User: The target is the transcription factor Pcc1 from Agaricomycotina.

Target sequence: MSEPDAQWHRIVVRIPFASHKHATIAKQTIEVDAELQPQAVKRQLDVDDDTLIGSFETLTVRLARLAVNSFLENIDLVARTLAEFGDDAERGSDKEPAASIPAASR

Starting minibinder: SIKALIDEEERGVREVVKALGLNPKSTRIVMRLFFLLMRLFLILVKDDGLEDETPENERRYREILRVLRELLLDLIEREAARARAEEAAAANN

The predicted pose of the binder on its target:
């Protein structure tokens, strides 16, 4: 049983991926990072179908924001990598999405 | 070996960090990102069934590593620019 006496803030973040495989890869990549304050931040990662679910319990709202932001940054890096190797339509070069995003994003 | 490829990549990243003169905080950030990407590389190798070190699989390892290296180099340049801007702001005080 977790520590129910503390007032833990709970946040759940759901991130859809192109496939179950991609969501699983993201979970496996990210879950190995150690929490810097394991007594103040508890993180659980689960995959439901194509969705990676990040559940966070933290002693303060500030810690929740930091934990979620770090998670989202890691997700972005994994998603960009998977887009380079996916056979899915995420990058869709031969299906050519209207990807006219300016080079300034570089 | 796969481990040798990862060690070679680490040496290359550390040379880039040194050439750019990154401070210790930025170096720690970059190295954390490097090891996250190497973990992703290992997962991709396993998921694609490339664990046997055949010449065909080695070509695939190198392709995956090339893409990851390009992503990391972009991140290193952005961190270097951020750190230089931070130092310039501090110097004005």
């Amino acid at each position: 049983m977790s520590e129910p006496d503390a007032q833990w803030h709970r946040i759940v973040v759901r991130i859809p991926f192109a496939s179950h495989k991609h969501a699983t890869i993201a979970k496996q990549t990210i879950e190995v990072d150690a929490e810097l304050q394991p007594q103040a931040v508890k993180r659980q990662l689960d995959v439901d179908d194509d969705t990676l679910i990040g559940s966070f319990e933290t002693l303060t709202v500030r810690l929740a924001r930091l934990a979620v932001n770090s998670f989202l940054e890691n997700i972005d890096l994994v998603a960009r990598t998977l887009a380079e190797f996916g056979d899915d339509a995420e990058r869709g070069s031969d299906k050519e999405p209207a990807a006219s995003i300016p080079a300034a994003s570089r | 070996s796969i481990k040798a490829l990862i060690d070679e990549e680490e040496r290359g990243v550390r040379e880039v960090v040194k050439a750019l003169g990154l401070n210790p905080k930025s170096t720690r950030i970059v190295m954390r990102l490097f090891f996250l990407l190497m973990r992703l590389f290992l997962i991709l190798v396993k998921d694609d069934g490339l664990e046997d070190e055949t010449p065909e699989n080695e070509r695939r390892y190198r392709e995956i590593l090339r893409v990851l290296r390009e992503l990391l180099l972009d991140l290193i340049e952005r961190e270097a620019a951020r750190a230089r801007a931070e130092e310039a702001a501090a110097a004005n005080n």

Model: All structures and binding effects here are computed with a model rather than measured.

User: Could you check whether R60Y with R78T, both in binder helix 3, gives the target a stronger partner than the starting design?

Model: Binder Arg60 only grazes target Phe85, and binder Arg78 sits near the like-charged target Arg80. The prediction is an equivalent partner, so the start remains the running best. The new Tyr60 brushes target Arg91, while Thr78 makes no lasting contact. Removing a possible repulsion brings no evident gain in this pairing.

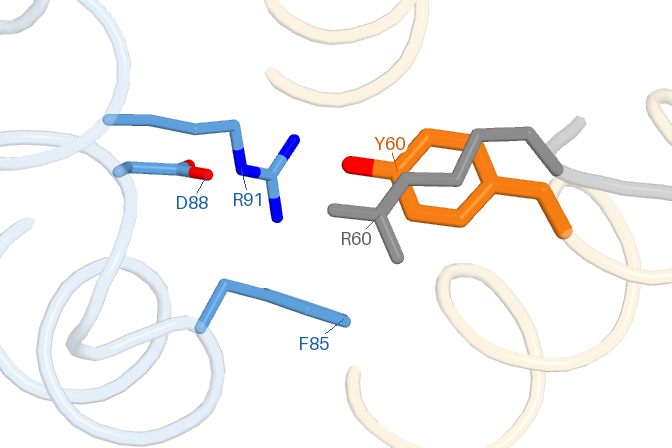
R60Y is shown with the old side chain in gray, the new one in orange, and target Phe85, Asp88 and Arg91 in blue. In every panel, a dashed line is a polar contact in that particular model; the discussion ignores those that don't recur across predictions.

User: Give a verdict on L44H in helix 2: tighter, looser, or the same binding?

Model: Binder Leu44 rests against target Phe85. Predicted binding is far looser, and the model cannot place the binder with confidence. Polar histidine is probably a poor substitute for leucine against this hydrophobic patch.

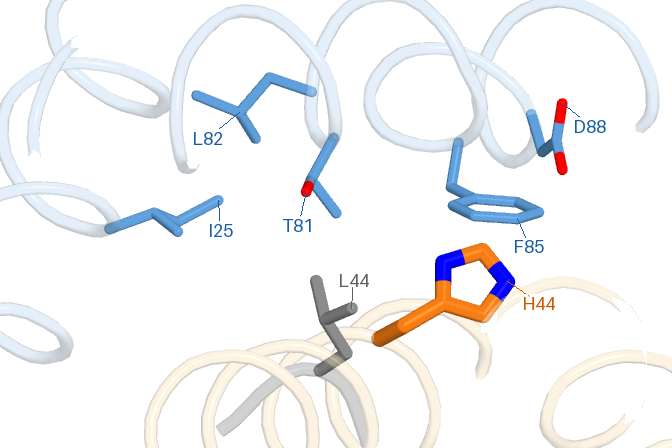
L44H is shown with target Ile25, Thr81, Leu82, Phe85 and Asp88.

User: How does the design with I43S and V67I stack up against the running best?

Model: Ile43, in binder helix 2, lies against target Ile25, Gln28 and Thr29, while Val67, in binder helix 3, meets target Glu84 and Phe85. The design is predicted to fall far behind, with no reliable bound arrangement. Serine may give up hydrophobic packing, or the larger isoleucine may crowd its neighbors, but their effects cannot be separated.

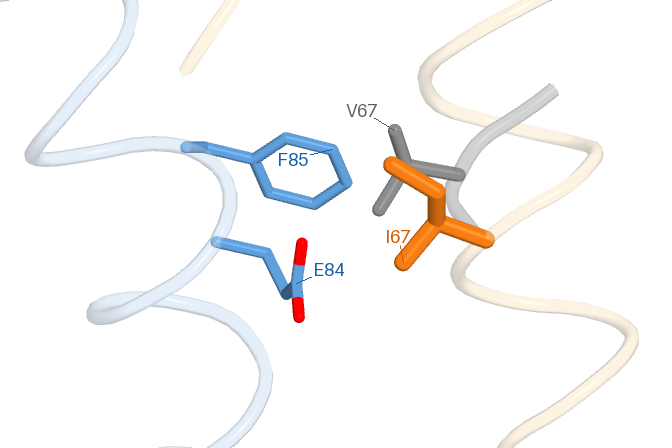
V67I is shown beside target Glu84 and Phe85.

User: Does L40F strengthen or weaken the complex?

Model: Leu40, in binder helix 2, nestles against target Val78 and Thr81. The mutation is predicted to weaken the complex, and the binder's placement becomes uncertain. Phenylalanine is still hydrophobic, so its bulk or flat shape is the likelier problem.

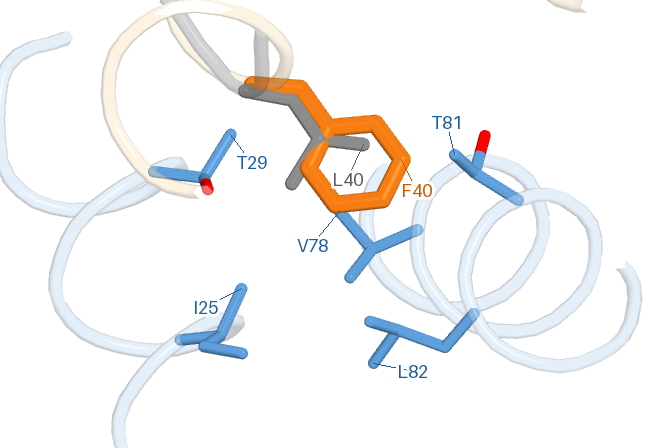
L40F is laid onto the earlier design's pose, with target Ile25, Thr29, Val78, Thr81 and Leu82.

User: Does L37D with D48L leave binding intact?

Model: In binder helix 2, Leu37 touches target Leu77, and Asp48 forms a salt bridge with target Lys21. Predicted binding is essentially untouched, and neither mutation is kept. The new Asp37 still meets target Leu77, while Leu48 loses the bridge and only skims target Phe85. Both positions seem tolerant, although opposing effects could be cancelling.

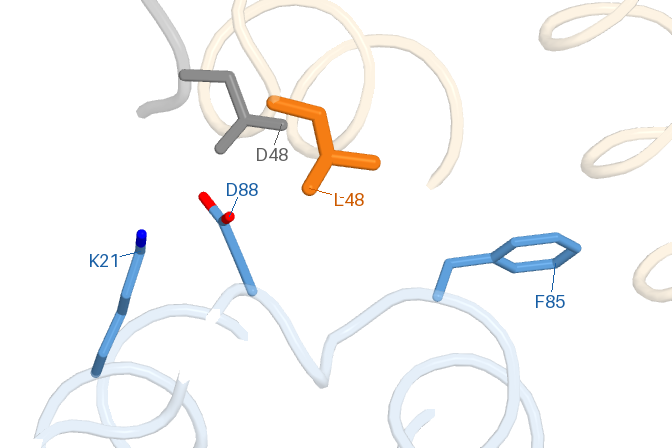
D48L is shown with target Lys21, Phe85 and Asp88.

User: Would L37F with I43H give the target a stronger partner?

Model: Binder Leu37 contacts target Leu77, and binder Ile43 covers target Ile25, Gln28 and Thr29. The model predicts a much weaker partner and finds no convincing way to dock it. Both designs that put a polar residue at position 43 fare badly, which suggests the isoleucine matters, though each carries a second mutation.

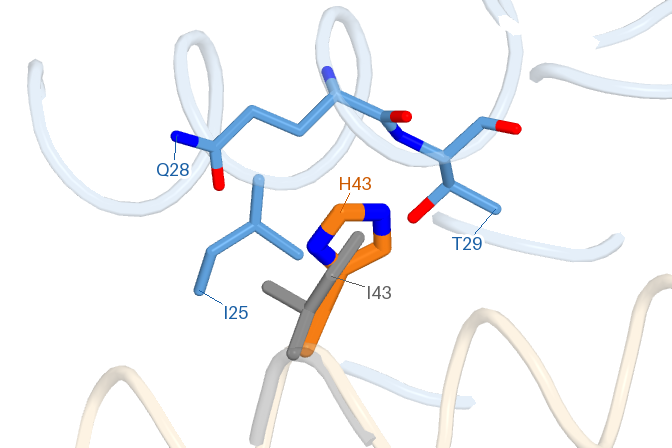
I43H is laid onto the earlier design's pose, with target Ile25, Gln28 and Thr29.

User: What is the verdict on L36Y: tighter, looser, or the same?

Model: Leu36, in binder helix 2, fits among target Thr29, Asn74 and Leu77. Computed binding is far looser, with no dependable complex to inspect. The leucine sits where target helices meet, a space probably too confined for tyrosine's ring and hydroxyl.

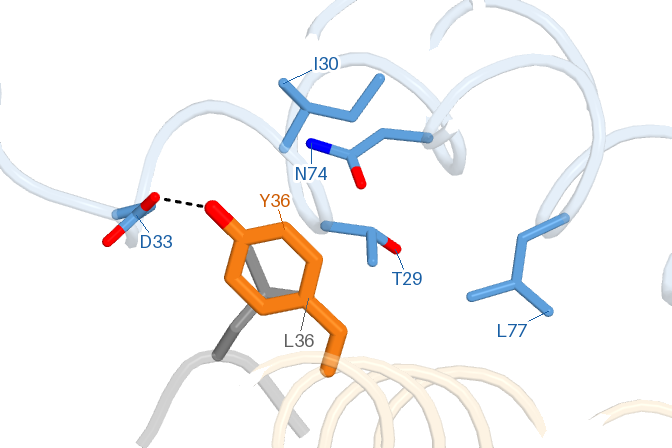
L36Y is shown with target Thr29, Ile30, Asp33, Asn74 and Leu77.

User: How does L37V compare with the running best on binding?

Model: Binder Leu37 leans on target Leu77. The designs are roughly level in the prediction, so the leucine stays. Valine keeps that contact, and elsewhere binder Glu63 settles against target Phe85. A smaller hydrophobic side chain appears sufficient here.

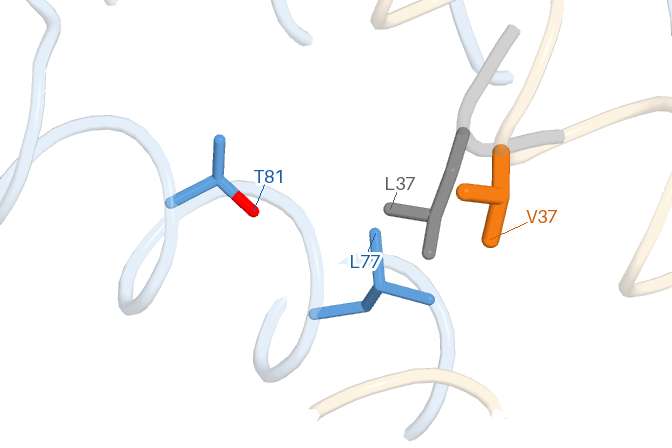
L37V is shown beside target Leu77 and Thr81.

User: Does L40G make the complex stronger or weaker?

Model: Binder Leu40 fills the space next to target Val78 and Thr81. The modelled complex is much weaker, and its geometry is unresolved. Glycine removes the side chain and favors helices poorly, so it may both leave a cavity and loosen binder helix 2.

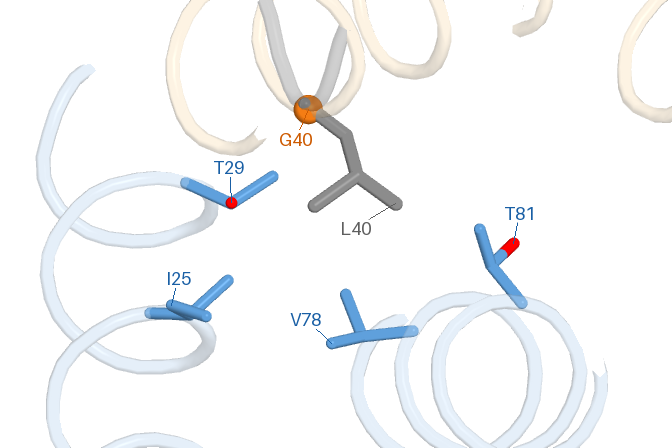
L40G is laid onto the earlier design's pose, with target Ile25, Thr29, Val78 and Thr81.

User: Is binding still intact with D47P?

Model: Binder Asp47 makes only glancing contact with target Lys21 and Ile25. Binding is expected to be essentially unchanged, and the mutation is not kept. Proline makes no consistent target contact. It often disrupts helices, but may be tolerated this near the end of helix 2, where there is little contact to lose.

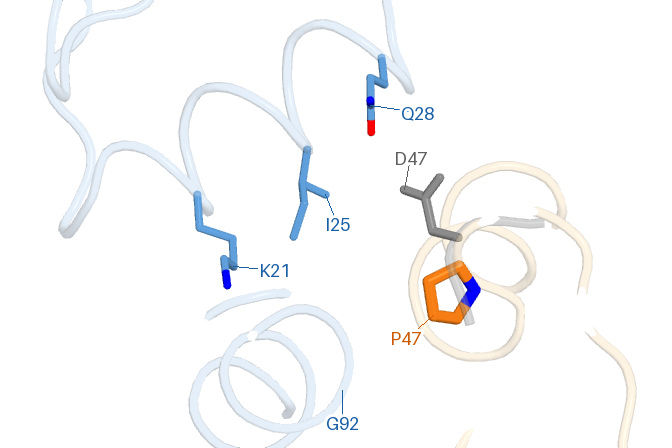
D47P is shown with target Lys21, Ile25, Gln28 and Gly92.

User: Could you check whether L37K makes a stronger partner than the running best?

Model: This again replaces the binder leucine touching target Leu77. The prediction is a weaker partner, with no trustworthy placement. Since the design containing aspartate here holds level, lost hydrophobicity alone is an unlikely explanation. Lysine's length or positive charge may be responsible, perhaps because target Arg80 lies a helical turn from Leu77.

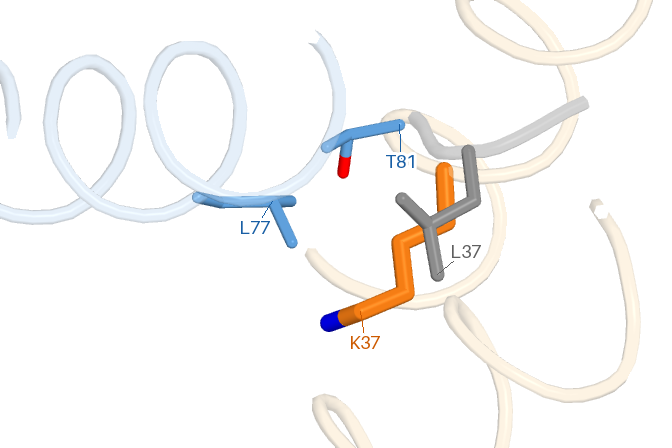
L37K is shown beside target Leu77 and Thr81.

User: Give a verdict on L40E with L68T: tighter, looser, or the same?

Model: Binder Leu40 meets target Val78 and Thr81, and Leu68, in binder helix 3, also presses on that threonine. Binding is predicted to be far looser, and no clear bound structure emerges. Burying a charge while shrinking a nearby leucine probably spoils the hydrophobic center, though neither mutation can take the blame alone.

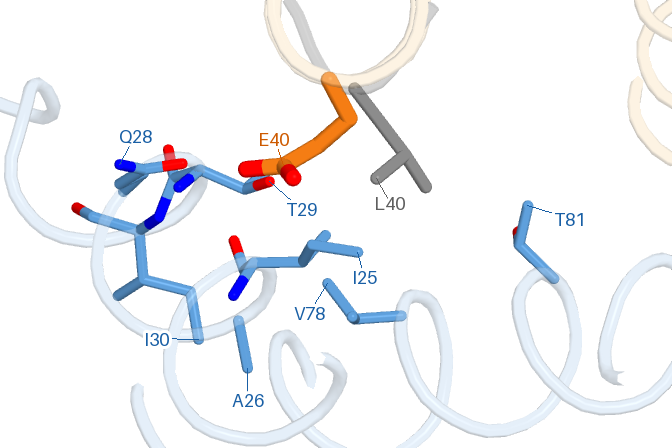
L40E is laid onto the earlier design's pose, with target residues including Ile25, Thr29, Val78 and Thr81.

User: How does L33W with D47E stack up against the running best?

Model: In binder helix 2, Leu33 hardly reaches target Leu77, and Asp47 only brushes target Lys21 and Ile25. This design is predicted to come out ahead and becomes the running best, carrying both mutations forward. Binder Trp33 now lies against target Glu73, and binder Glu47 against target Ile25. Longer side chains plausibly close gaps at the edges of the interface, but either could supply the gain.

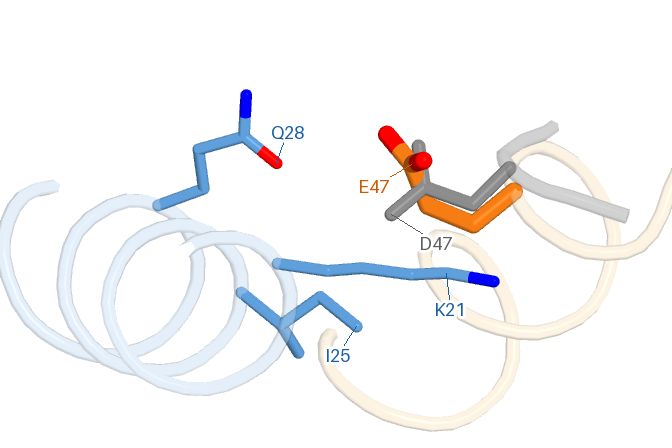
D47E is shown with target Lys21, Ile25 and Gln28.

User: On this background, does L40F strengthen or weaken the complex?

Model: Binder Leu40 still sits against target Val78 and Thr81. The mutation again weakens the predicted complex and is dropped. Phenylalanine keeps those contacts and also reaches target Ile25, Leu82 and Phe85, but binder Glu47 loses its packing against Ile25. The ring may wedge the surfaces apart, so touching more residues need not mean a better fit.

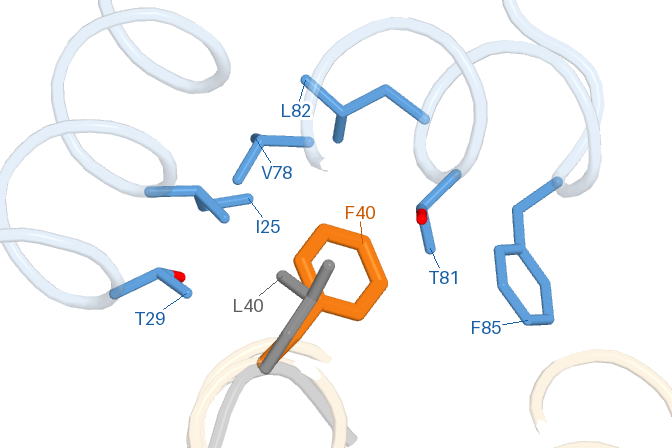
L40F is shown with target Ile25, Thr29, Val78, Thr81, Leu82 and Phe85.

User: Does L40K leave binding intact?

Model: It replaces the same binder leucine beside target Val78 and Thr81. Predicted binding is severely impaired, and the model settles on no credible complex. Lysine would probably have to bury its charge in a largely nonpolar site that seems to suit leucine's size and chemistry.

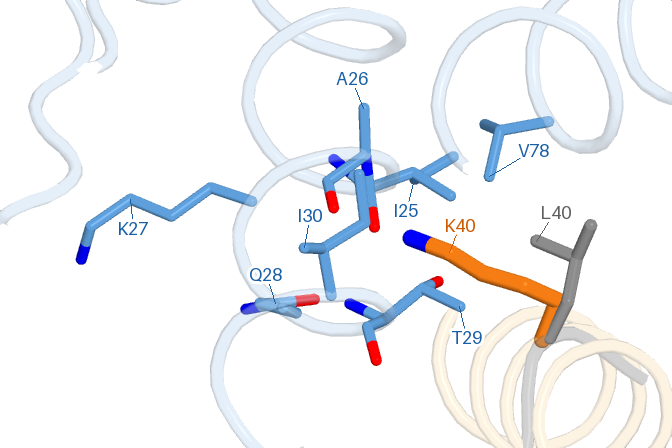
L40K is laid onto the earlier design's pose, with target residues including Ile25, Thr29, Ile30 and Val78.

User: Does D48M give the target a stronger partner than the running best?

Model: Binder Asp48 forms a salt bridge with target Lys21. The prediction is a stronger partner, so D48M joins the running best. Methionine lies against target Asp88, while binder Glu47 takes over the bridge to Lys21. The gain may come from adding packing while preserving the charge pair. The earlier design containing D48L lacks Glu47, which could help explain why it only draws level.

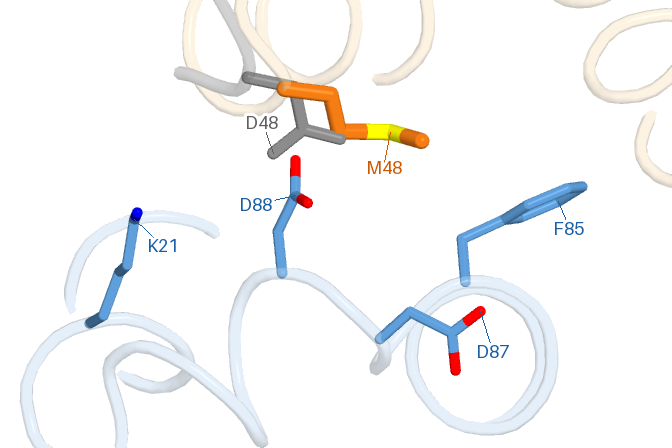
D48M is shown with target Lys21, Phe85, Asp87 and Asp88.

User: What is the verdict on L75Q: tighter, looser, or the same?

Model: Leu75, in binder helix 3, rests on target Leu77. Predicted binding is tighter, and the mutation is kept. Glutamine still touches that leucine. Elsewhere, binder Leu36 gains contact with target Ile30, and binder Arg39 recovers interactions seen in the starting design: a hydrogen bond to the backbone of target Thr29 and a salt bridge with target Asp33. Binder Arg32 loses its own bridge to that aspartate. The local contact does not explain the gain, though a small shift in how the binder sits might.

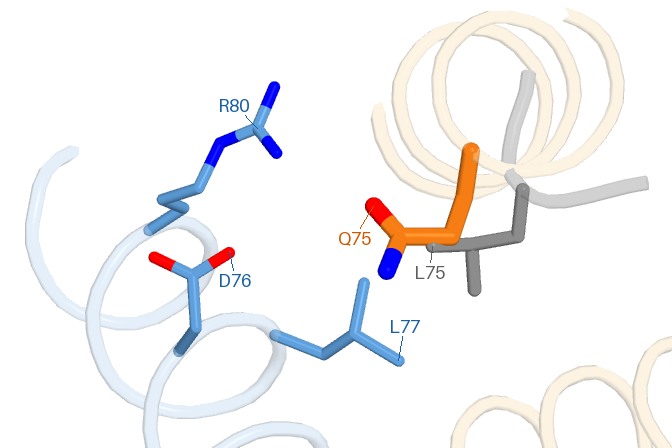
L75Q is shown with target Asp76, Leu77 and Arg80.

User: Which design is best overall?

Model: The one carrying L33W, D47E, D48M and L75Q. It ranks far above the start in predicted binding, and its interface is modelled with confidence.

Its sequence is: SIKALIDEEERGVREVVKALGLNPKSTRIVMRWFFLLMRLFLILVKEMGLEDETPENERRYREILRVLRELLLDQIEREAARARAEEAAAANN

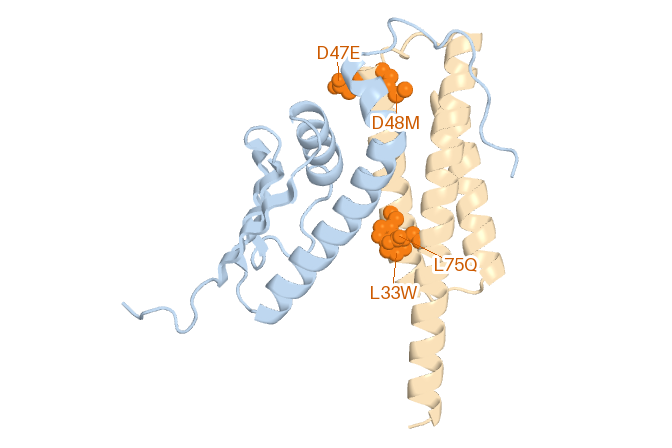
The whole final complex is shown with the target in pale blue, the binder in pale orange, and side chains that differ from the start as orange spheres.

User: What does this target want from a binder?

Model: The predictions favor a closely fitted aliphatic stripe on binder helix 2. Binder Leu36 sits among target Thr29, Ile30, Asn74 and Leu77, binder Leu40 against target Val78 and Thr81, and binder Ile43 over target Ile25, Gln28 and Thr29. Leucine is also preferred to histidine at binder position 44. From binder helix 3, Ile64, Val67, Leu68 and Leu71 extend the hydrophobic surface around target Thr81 and Phe85.

Complementary charges surround this center in the best model. Binder Arg39, Glu47, Arg60 and Asp74 pair with target Asp33, Lys21, Asp88 and Arg80, respectively, though the level result for the design containing R60Y cautions against treating each as essential.

The predicted gains lie around the rim, with methionine at binder position 48, glutamine at 75, and tryptophan at 33 together with glutamate at 47. Binder position 37 accepts valine, and apparently aspartate, but disfavors lysine. In the binder's center, the predictions argue against tyrosine at 36, against phenylalanine, glycine or a charge at 40, and, less certainly, against polar residues at 43.